Target, an Rrf2 family transcriptional regulator from an unclassified Chloroflexota bacterium: MRISTKGEYGIRAMLDLAHHYGEGYIQSSDIAERHQIPENYLCQLLITLRKAGLIRSRRGPQGGHMLSRPPEQISMAAVVIALEGPVAPMSCAQEGIVHDCHLGEACAVREVWLQITEATEKILEETSFRSLLQREKEGLAIRN
Starting binder, a nanobody, with each chain numbered sequentially from its first residue: EVQLVESGGGLVQAGGSLRLSCVASGITGPLKSVAWYRQPPGNERDWVATIRREKIFYADSVKGRFTVSRDNAKNTLYLQMNSLEPEDTATYYCWDERRQIWGQGTLVTVSS

This is the structural model for those sequences.
Amino acid sequence: MRISTKGEYGIRAMLDLAHHYGEGYIQSSDIAERHQIPENYLCQLLITLRKAGLIRSRRGPQGGHMLSRPPEQISMAAVVIALEGPVAPMSCAQEGIVHDCHLGEACAVREVWLQITEATEKILEETSFRSLLQREKEGLAIRN
Amino acid sequence: EVQLVESGGGLVQAGGSLRLSCVASGITGPLKSVAWYRQPPGNERDWVATIRREKIFYADSVKGRFTVSRDNAKNTLYLQMNSLEPEDTATYYCWDERRQIWGQGTLVTVSS
């Protein structure tokens, strides 16, 4: 799996919204400034995240963006899938989508792709944005 | 084609109960990370409850009154709603995180 600039910036935006959860709506210009994201690009990402149900948006001077649910309820998987698509290395290994992957030599290889897909999904699904914020705080708290 | 279809909505008096179902069709794997949302009339869609693999989470407004469950043998997500209040009036939607799809919704109306 390879994360593009879209995925990287989208994850930064989601982390910012998670950090400010409970503070009301956050303006895209503030997110862009804090995380050095081109604002036009960020606006496109926020549309995608909103369509995926991950954020809520409101127009006007009191408007902006916020997480649609608490950070502990938003997995890294949800954001990665919304921005990058399925995490499977091959189409025949995508869970929940019916595919015709009838290739003779690929049956054994497909099993390996399924294992990789499951492991990747498990890691991403078990990683919430609340846990990411916690890891950031622990990383900043120097142990030595 | 992957589809989510909600059912079980209807009119109920305050204090009553309803059980919503969301049946998934056209899927090849289990329902792992799934959620219920609701959209009150004239308002934005609000989160209600999530099953994320083995963990279950509820919005504060429904804790103790609503119970979410999943039956992977039937590819079905359930929402048991007890002690309903007029504020629970909304169209209820199920959501599959991994497949990034919404159901069409089922209307719940709670009269006082």
């Amino acid at each position: 799996m390879r994360i593009s600039t879209k995925g990287e910036y989208g994850i930064r935006a989601m982390l910012d919204l998670a950090h400010h959860y409970g503070e009301g709506y956050i303006q895209s210009s503030d997110i862009a400034e804090r995380h050095q994201i081109p604002e036009n690009y960020l606006c496109q990402l926020l549309i995608t995240l909103r369509k995926a149900g991950l954020i809520r948006s409101r127009r006007g001077p009191q408007g902006g963006h916020m997480l649609s649910r608490p950070p502990e309820q938003i997995s890294m998987a949800a954001v990665v899938i919304a921005l990058e698509g399925p995490v499977a290395p091959m189409s025949c290994a995508q869970e929940g989508i019916v595919h015709d992957c009838h290739l003779g030599e690929a049956c054994a290889v497909r099993e390996v792709w399924l294992q990789i897909t499951e492991a990747t999904e498990k890691i991403l699904e078990e990683t919430s944005f609340r846990s990411l914020l916690q890891r950031e705080k622990e990383g900043l708290a120097i142990r030595n | 084609e992957v589809q989510l279809v909600e059912s079980g909505g209807g009119l109920v008096q305050a204090g009553g109960s309803l059980r919503l179902s969301c049946v998934a069709s056209g899927i090849t794997g289990p329902l792992k990370s799934v959620a219920w949302y609701r959209q009150p009339p004239g308002n934005e869609r609000d989160w209600v409850a999530t099953i994320r693999r083995e963990k279950i989470f509820y919005a504060d407004s429904v804790k103790g009154r609503f119970t979410v469950s999943r039956d992977n043998a039937k590819n079905t997500l359930y929402l048991q709603m007890n002690s309903l209040e007029p504020e629970d009036t909304a169209t209820y939607y199920c959501w599959d995180e991994r497949r990034q799809i919404w159901g069409q919704g089922t209307l719940v109306t709670v009269s006082s």

Every structure and every verdict on binding given here was computed by structure prediction, and none was measured in a laboratory.

The first mutant carried F57E, a substitution in CDR2 of the nanobody. In the starting design, Phe57 lay against Gln73 of the target. The mutant was predicted to bind more weakly than the starting design, which therefore remained the best design so far. Glu57 still rested on target Gln73, but the binder's Trp47, a framework residue, no longer reached target Pro70. A likely reason is that a charged carboxylate is a poorer packing surface than an aromatic ring.

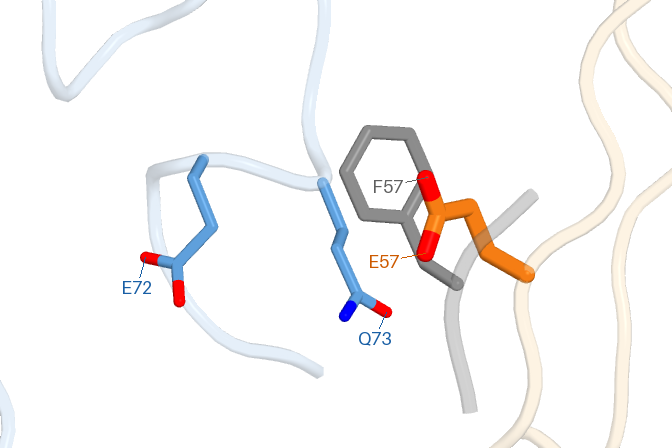
Close-up of F57E, with the old side chain in gray, the new one in orange, and target residues Glu72 and Gln73 in blue. Each close-up shows one of several predicted models, with close polar atoms joined by dashes; the text counts only contacts that most of the models share.

The next mutant carried G26S, in CDR1. Gly26 had no lasting contact with the target. Predicted affinity stayed about the same, and the starting design was kept. Ser26 made no lasting contact either. Elsewhere, the binder's Arg98 picked up a salt bridge with target Glu125, with no visible benefit. A small polar side chain that points at nothing on the target would be expected to matter little.

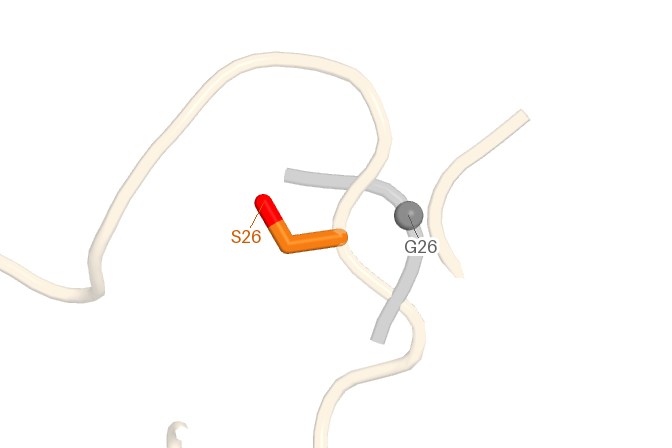
Close-up of G26S, where no target residue is close enough to be drawn.

R98G came next, in CDR3. Arg98 formed salt bridges with target Glu95 and Glu121 and lay along Glu121. The substitution was predicted to improve binding, and it was carried forward, so the best design so far now had Gly98. The new glycine only grazed target Ile81. Around it, the binder's Lys32 added a salt bridge with target Glu121, and the side chain of Arg52 hydrogen-bonded to the backbone of target Gln73, while the binder's Glu97 gave up a hydrogen bond to target Ser75. Perhaps Arg98 was a redundant positive charge, since Lys32 could pair with Glu121 in its place.

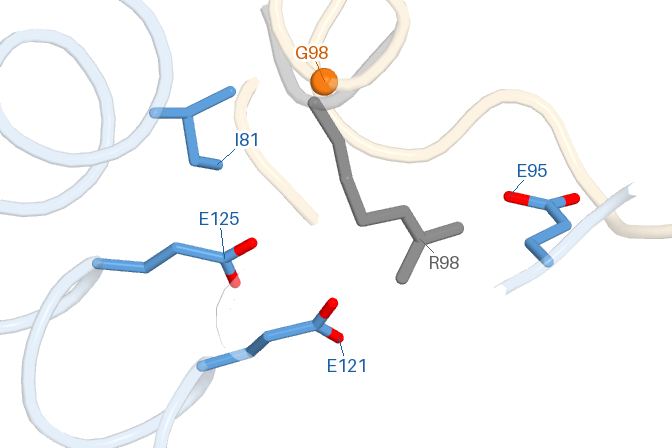
Close-up of R98G, with target residues Ile81, Glu95, Glu121 and Glu125.

Two substitutions were then made together in the Gly98 design: F57P in CDR2 and W95E in CDR3. Phe57 lay against target Gln73, while Trp95 packed on target Ala52 and its side chain hydrogen-bonded to that residue's backbone. The double mutant was predicted to bind far more weakly, and the Gly98 design stood. Neither new residue could be placed reliably against the target. Both changes removed aromatic surface, which may be the cause, but the pair does not show how much each contributed.

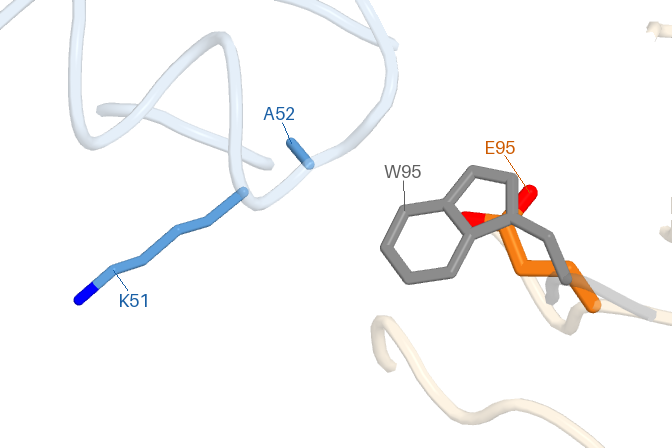
Close-up of W95E, with target residues Lys51 and Ala52.

The next mutant combined T28S in CDR1 with Y58W in CDR2. The side chain of Thr28 hydrogen-bonded to the backbone of target Gly96, and Tyr58 made only slight contact with target Gln73. Predicted affinity fell sharply, and the Gly98 design was retained. The model gave no dependable position for Ser28 or Trp58, so the contacts do not explain the drop or assign it to either substitution.

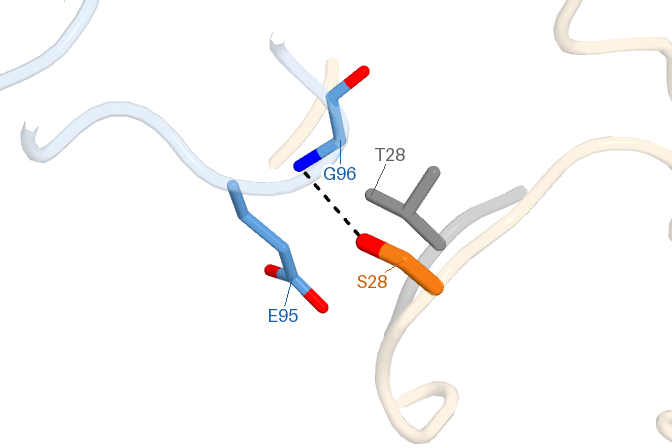
Close-up of T28S, with target residues Glu95 and Gly96.

G29N in CDR1 and R53Y in CDR2 were tried together. Gly29 used its backbone to hydrogen-bond to target Glu95. Arg53 formed salt bridges with target Glu118 and Glu125 and packed against Glu125. This mutant was predicted to bind more weakly, so the Gly98 design was still the best. Asn29 rested on Glu95 without the earlier hydrogen bond, and Tyr53 kept its packing on Glu125 but not the salt bridges. The binder's Lys32 also let go of target Glu118. A plausible reason is the removal of a positive charge from an acidic patch, although the effect of Asn29 was not separated.

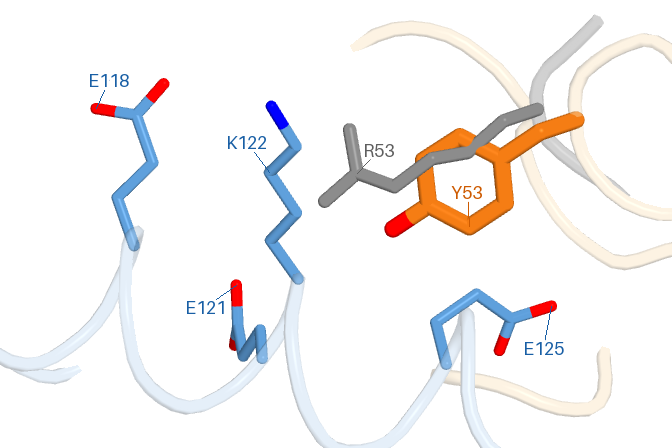
Close-up of R53Y, with target residues Glu118, Glu121, Lys122 and Glu125.

T28S then appeared again, this time paired with R52L in CDR2. Thr28 hydrogen-bonded through its side chain to the backbone of target Gly96. Arg52 did the same to the backbone of target Gln73 and also lay against Ser75. The double mutant was predicted to bind more tightly, and both substitutions were carried forward, giving a best design so far with Ser28, Leu52 and Gly98. Ser28 now hydrogen-bonded to target Glu95 through both its backbone and its side chain, while Leu52 touched target Gln73, Ser75 and Glu125 only lightly. The gain cannot be divided between the two. It does suggest that a positive charge at position 52 was dispensable, and that Ser28 was not ruinous by itself in the earlier pair.

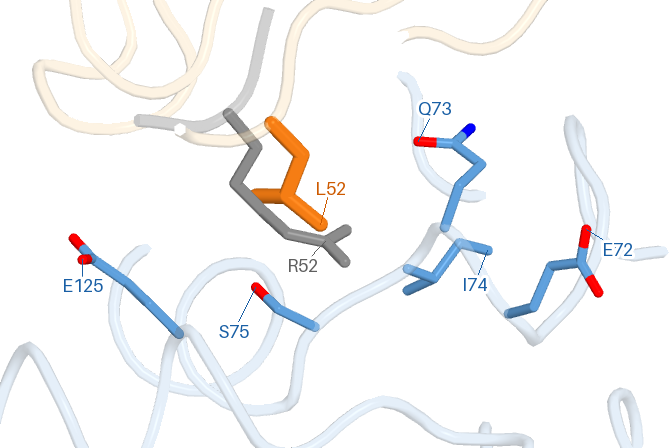
Close-up of R52L, with target residues Glu72, Gln73, Ile74, Ser75 and Glu125.

In this new background, G29P in CDR1 was combined with Q100E in CDR3. Gly29 hydrogen-bonded through its backbone to target Glu95, and Gln100 packed against target Ile81 and Ala82. The pair was expected to reduce affinity by a large margin, and the best design so far did not change. Neither replacement settled into a trustworthy position. One possible reason is that Glu100 would put a charge beside two apolar residues, but the stiffer proline may have been just as harmful.

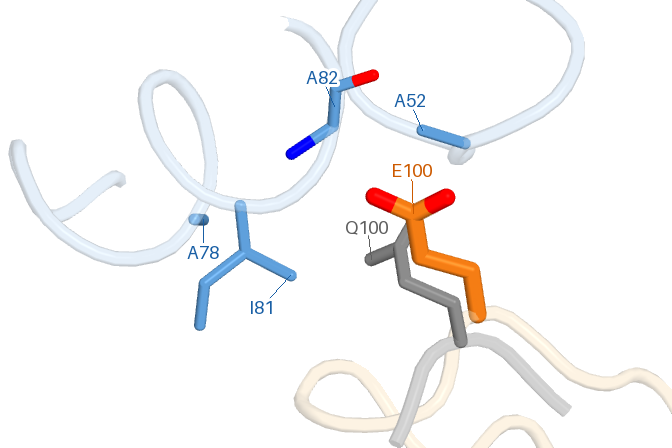
Close-up of Q100E, with target residues Ala52, Ala78, Ile81 and Ala82.

The following mutant changed CDR3 twice, with W95Y and E97H. Trp95 packed on target Ala52 and hydrogen-bonded through its side chain to the backbone there. Glu97 formed a salt bridge with target Arg69 and rested on Ala78. Binding was predicted to be greatly impaired, and the design with Ser28, Leu52 and Gly98 was kept. Neither new side chain had a reliable placement. Histidine cannot supply the negative charge that glutamate offered Arg69, which may account for part of the loss, but Tyr95 was not tested alone.

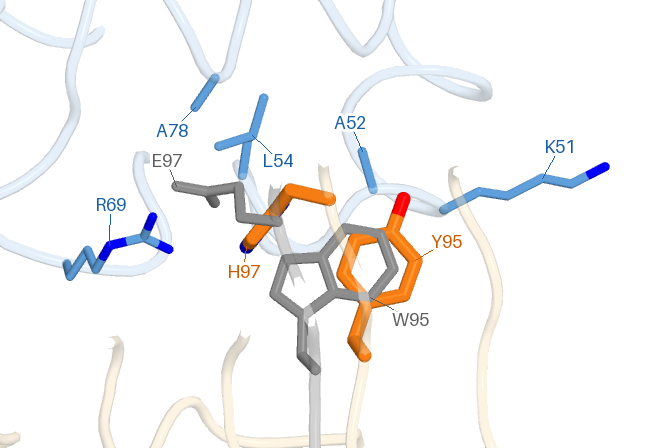
Close-up of E97H and W95Y, with target residues Lys51, Ala52, Leu54, Arg69 and Ala78.

R53G in CDR2 was paired with W95F in CDR3. Arg53 packed on target Glu125 and formed a salt bridge with it, and Trp95 held target Ala52 as before. The double mutant was predicted to bind much more weakly, leaving the best design so far in place. Gly53 had no lasting contact. Phe95 still packed on Ala52 but made no hydrogen bond, and the binder's Glu97 came away from target Ala78. Both substitutions removed a polar or charged group that had been in use, a likely but undivided cause.

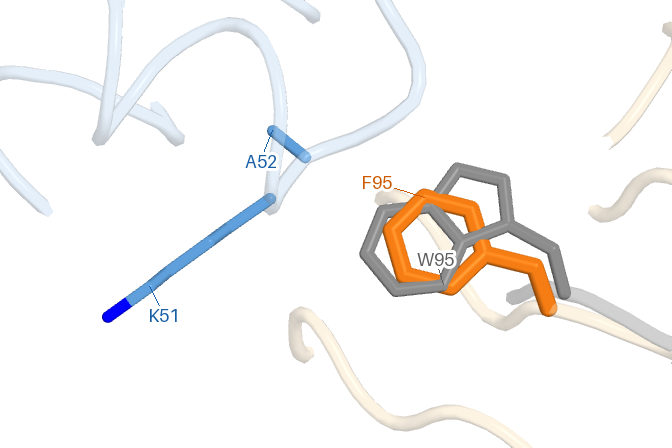
Close-up of W95F, with target residues Lys51 and Ala52.

Next came K32R in CDR1 with E97Q in CDR3. Lys32 formed a salt bridge with target Glu121, and Glu97 had its salt bridge with target Arg69 and its packing on Ala78. Predicted affinity fell by a large amount, and the mutant was set aside. Neither new residue was positioned with confidence. Arginine keeps the positive charge of lysine, whereas glutamine gives up the negative charge of glutamate, so suspicion leans towards Gln97 without being proved by this pair.

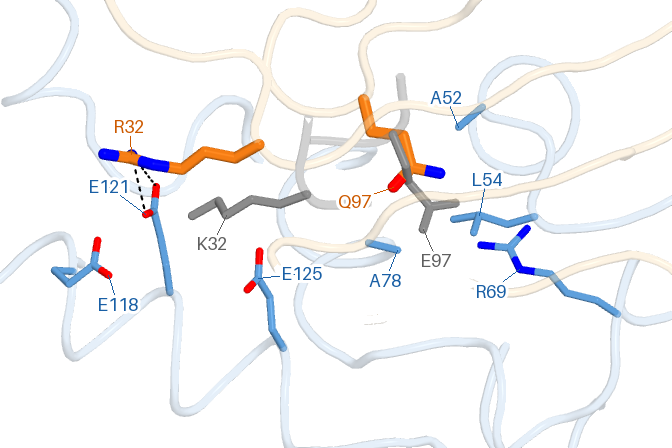
Close-up of E97Q and K32R, with target residues Ala52, Leu54, Arg69, Ala78, Glu118, Glu121 and Glu125.

I27S in CDR1 was then combined with E97D in CDR3. Ile27 made only marginal contact with target Glu95, while Glu97 paired with target Arg69 and lay on Ala78. The mutant was predicted to bind far more weakly, and the best design so far was unchanged. Ser27 and Asp97 both lacked a dependable placement. Aspartate preserves the charge of glutamate on a shorter side chain, but this pair could not show whether that difference mattered.

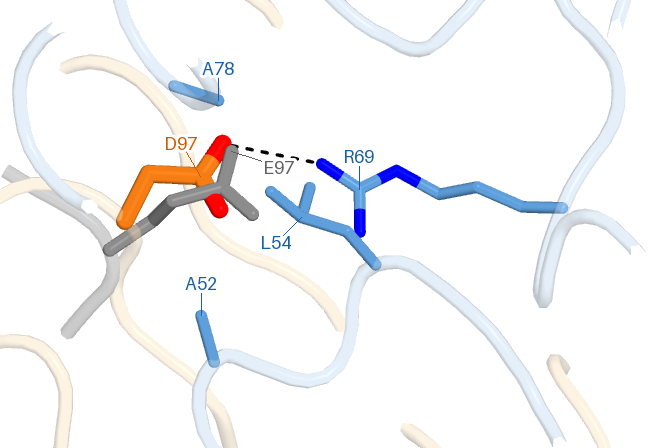
Close-up of E97D from the mutant that also carried I27S, with target residues Ala52, Leu54, Arg69 and Ala78.

E97D was also made alone. Glu97 had the same two partners, target Arg69 and Ala78. The single substitution was again expected to reduce affinity greatly, and Glu97 was kept. This time Asp97 was placed clearly, and it retained both the salt bridge with Arg69 and the packing on Ala78. The binder's Arg53 now sat close to target Lys122, a contact between like charges. The contacts hardly explain so large a drop; the shorter side chain may fit less well between its partners.

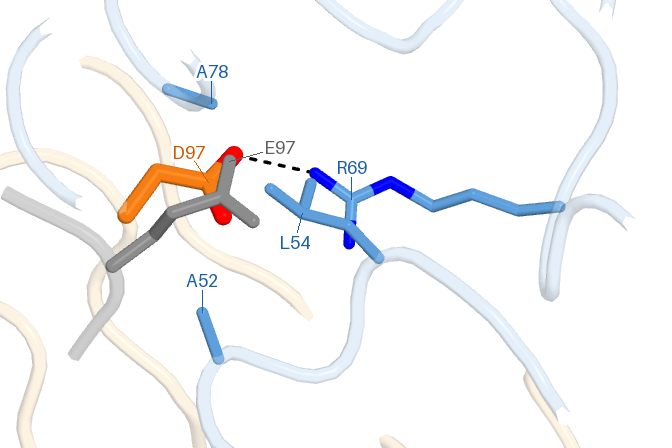
Close-up of E97D made alone, with target residues Ala52, Leu54, Arg69 and Ala78.

Q100R, in CDR3, was another single substitution. Gln100 packed on target Ile81 and Ala82. The mutant was predicted to bind much more weakly, and Gln100 stayed. Arg100 covered the same two residues, and the binder's Glu44 even gained a salt bridge with target Arg50, but Glu97 lost its packing on target Ala78. A full charge held against apolar side chains is a reasonable explanation, and it would suit Glu100 as well.

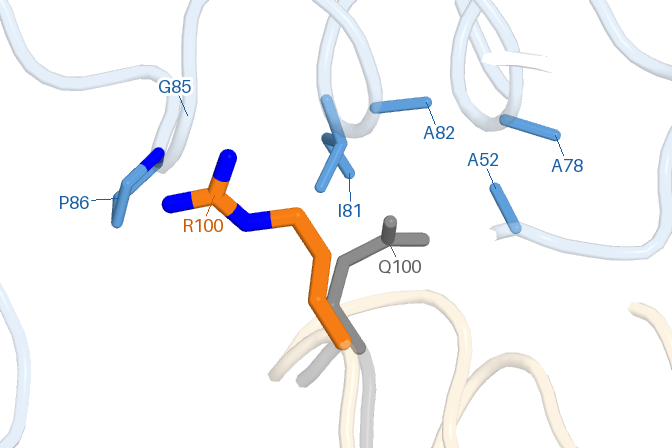
Close-up of Q100R, with target residues Ala52, Ala78, Ile81, Ala82, Gly85 and Pro86.

K32Y in CDR1 and R53H in CDR2 were made together. Lys32 formed a salt bridge with target Glu121, and Arg53 paired with and packed on target Glu125. Binding was predicted to be strongly impaired, so neither substitution was adopted. Tyr32 had no lasting contact, and His53 packed on Glu125 without a salt bridge. The binder's Glu44 gained a salt bridge with target Arg50, which did not compensate. The likely reason is the loss of positive charge facing target glutamates, though the shares of the two positions are unknown.

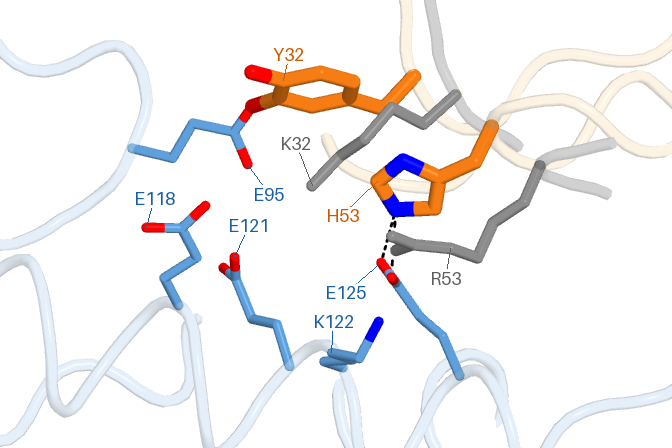
Close-up of R53H and K32Y, with target residues Glu95, Glu118, Glu121, Lys122 and Glu125.

The next mutant carried S28T in CDR1 and L52Q in CDR2. Ser28 hydrogen-bonded to target Glu95 through backbone and side chain, and Leu52 made light contact with target Gln73, Ser75 and Glu125. The pair was predicted to improve binding, and both substitutions were adopted. Thr28 hydrogen-bonded through its side chain to the backbone of target Gly96 and packed on that glycine, while the side chain of Gln52 hydrogen-bonded to the backbone of target Glu125. Glutamine offers a polar group that leucine lacks, which may have helped, but the two changes were not separated.

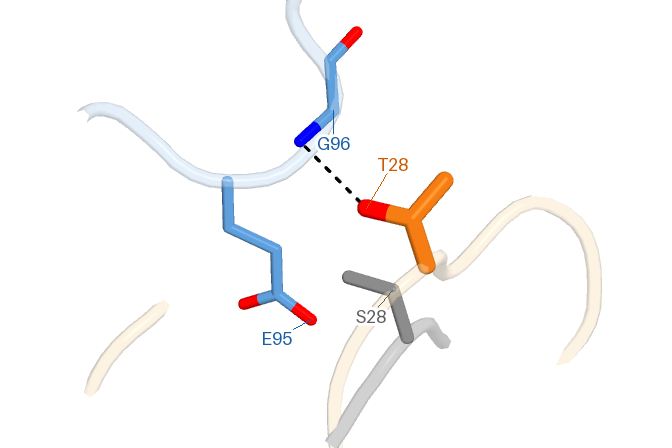
Close-up of S28T, with target residues Glu95 and Gly96.

This last mutant was the best design overall, and it was predicted to bind far more tightly than the starting design. Because position 28 had returned to threonine, it differed from the start only by R52Q and R98G.

Final design: EVQLVESGGGLVQAGGSLRLSCVASGITGPLKSVAWYRQPPGNERDWVATIQREKIFYADSVKGRFTVSRDNAKNTLYLQMNSLEPEDTATYYCWDEGRQIWGQGTLVTVSS

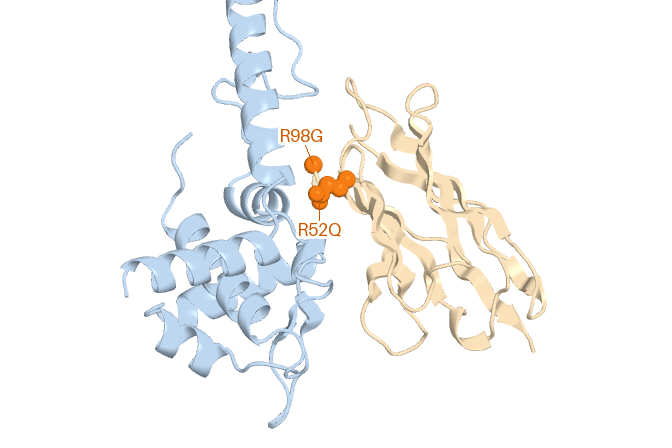
The whole final complex, with the target in pale blue, the binder in pale orange, and the side chains that differ from the start as orange spheres.

The predictions favor a binder that matches this target's charges selectively. Glutamates 118, 121 and 125 of the target form an acidic patch, met in the final model by the binder's Lys32 and Arg53. Every mutant that lost the positive charge at position 53 was predicted to be weaker, though always alongside a second substitution. More positive charge was not automatically better: Arg98 gave way to glycine with a predicted gain, and position 52 did well with neutral glutamine.

On the other side, target Arg69 calls for a negative charge, and the binder's Glu97 is the clearest requirement. Aspartate alone was predicted to cost a great deal, so length appears to matter as well as charge. Near target Ile81 and Ala82, neutral Gln100 is favored; arginine alone was strongly unfavorable, and glutamate failed as part of a pair.

Aromatic side chains suit two places. Phe57 belongs against target Gln73, where glutamate alone was predicted to be weaker. Trp95 belongs on target Ala52, where glutamate, tyrosine and phenylalanine all appeared in much weaker mutants, but never alone. In CDR1, Gly29 is best left as it is, with the caution that its replacements were also tested only in pairs. Position 28 accepted serine or threonine, both able to hydrogen-bond around target Glu95 and Gly96. What the predictions advise against is charge beside the apolar patch, loss of the aromatic anchors, and any change to Glu97.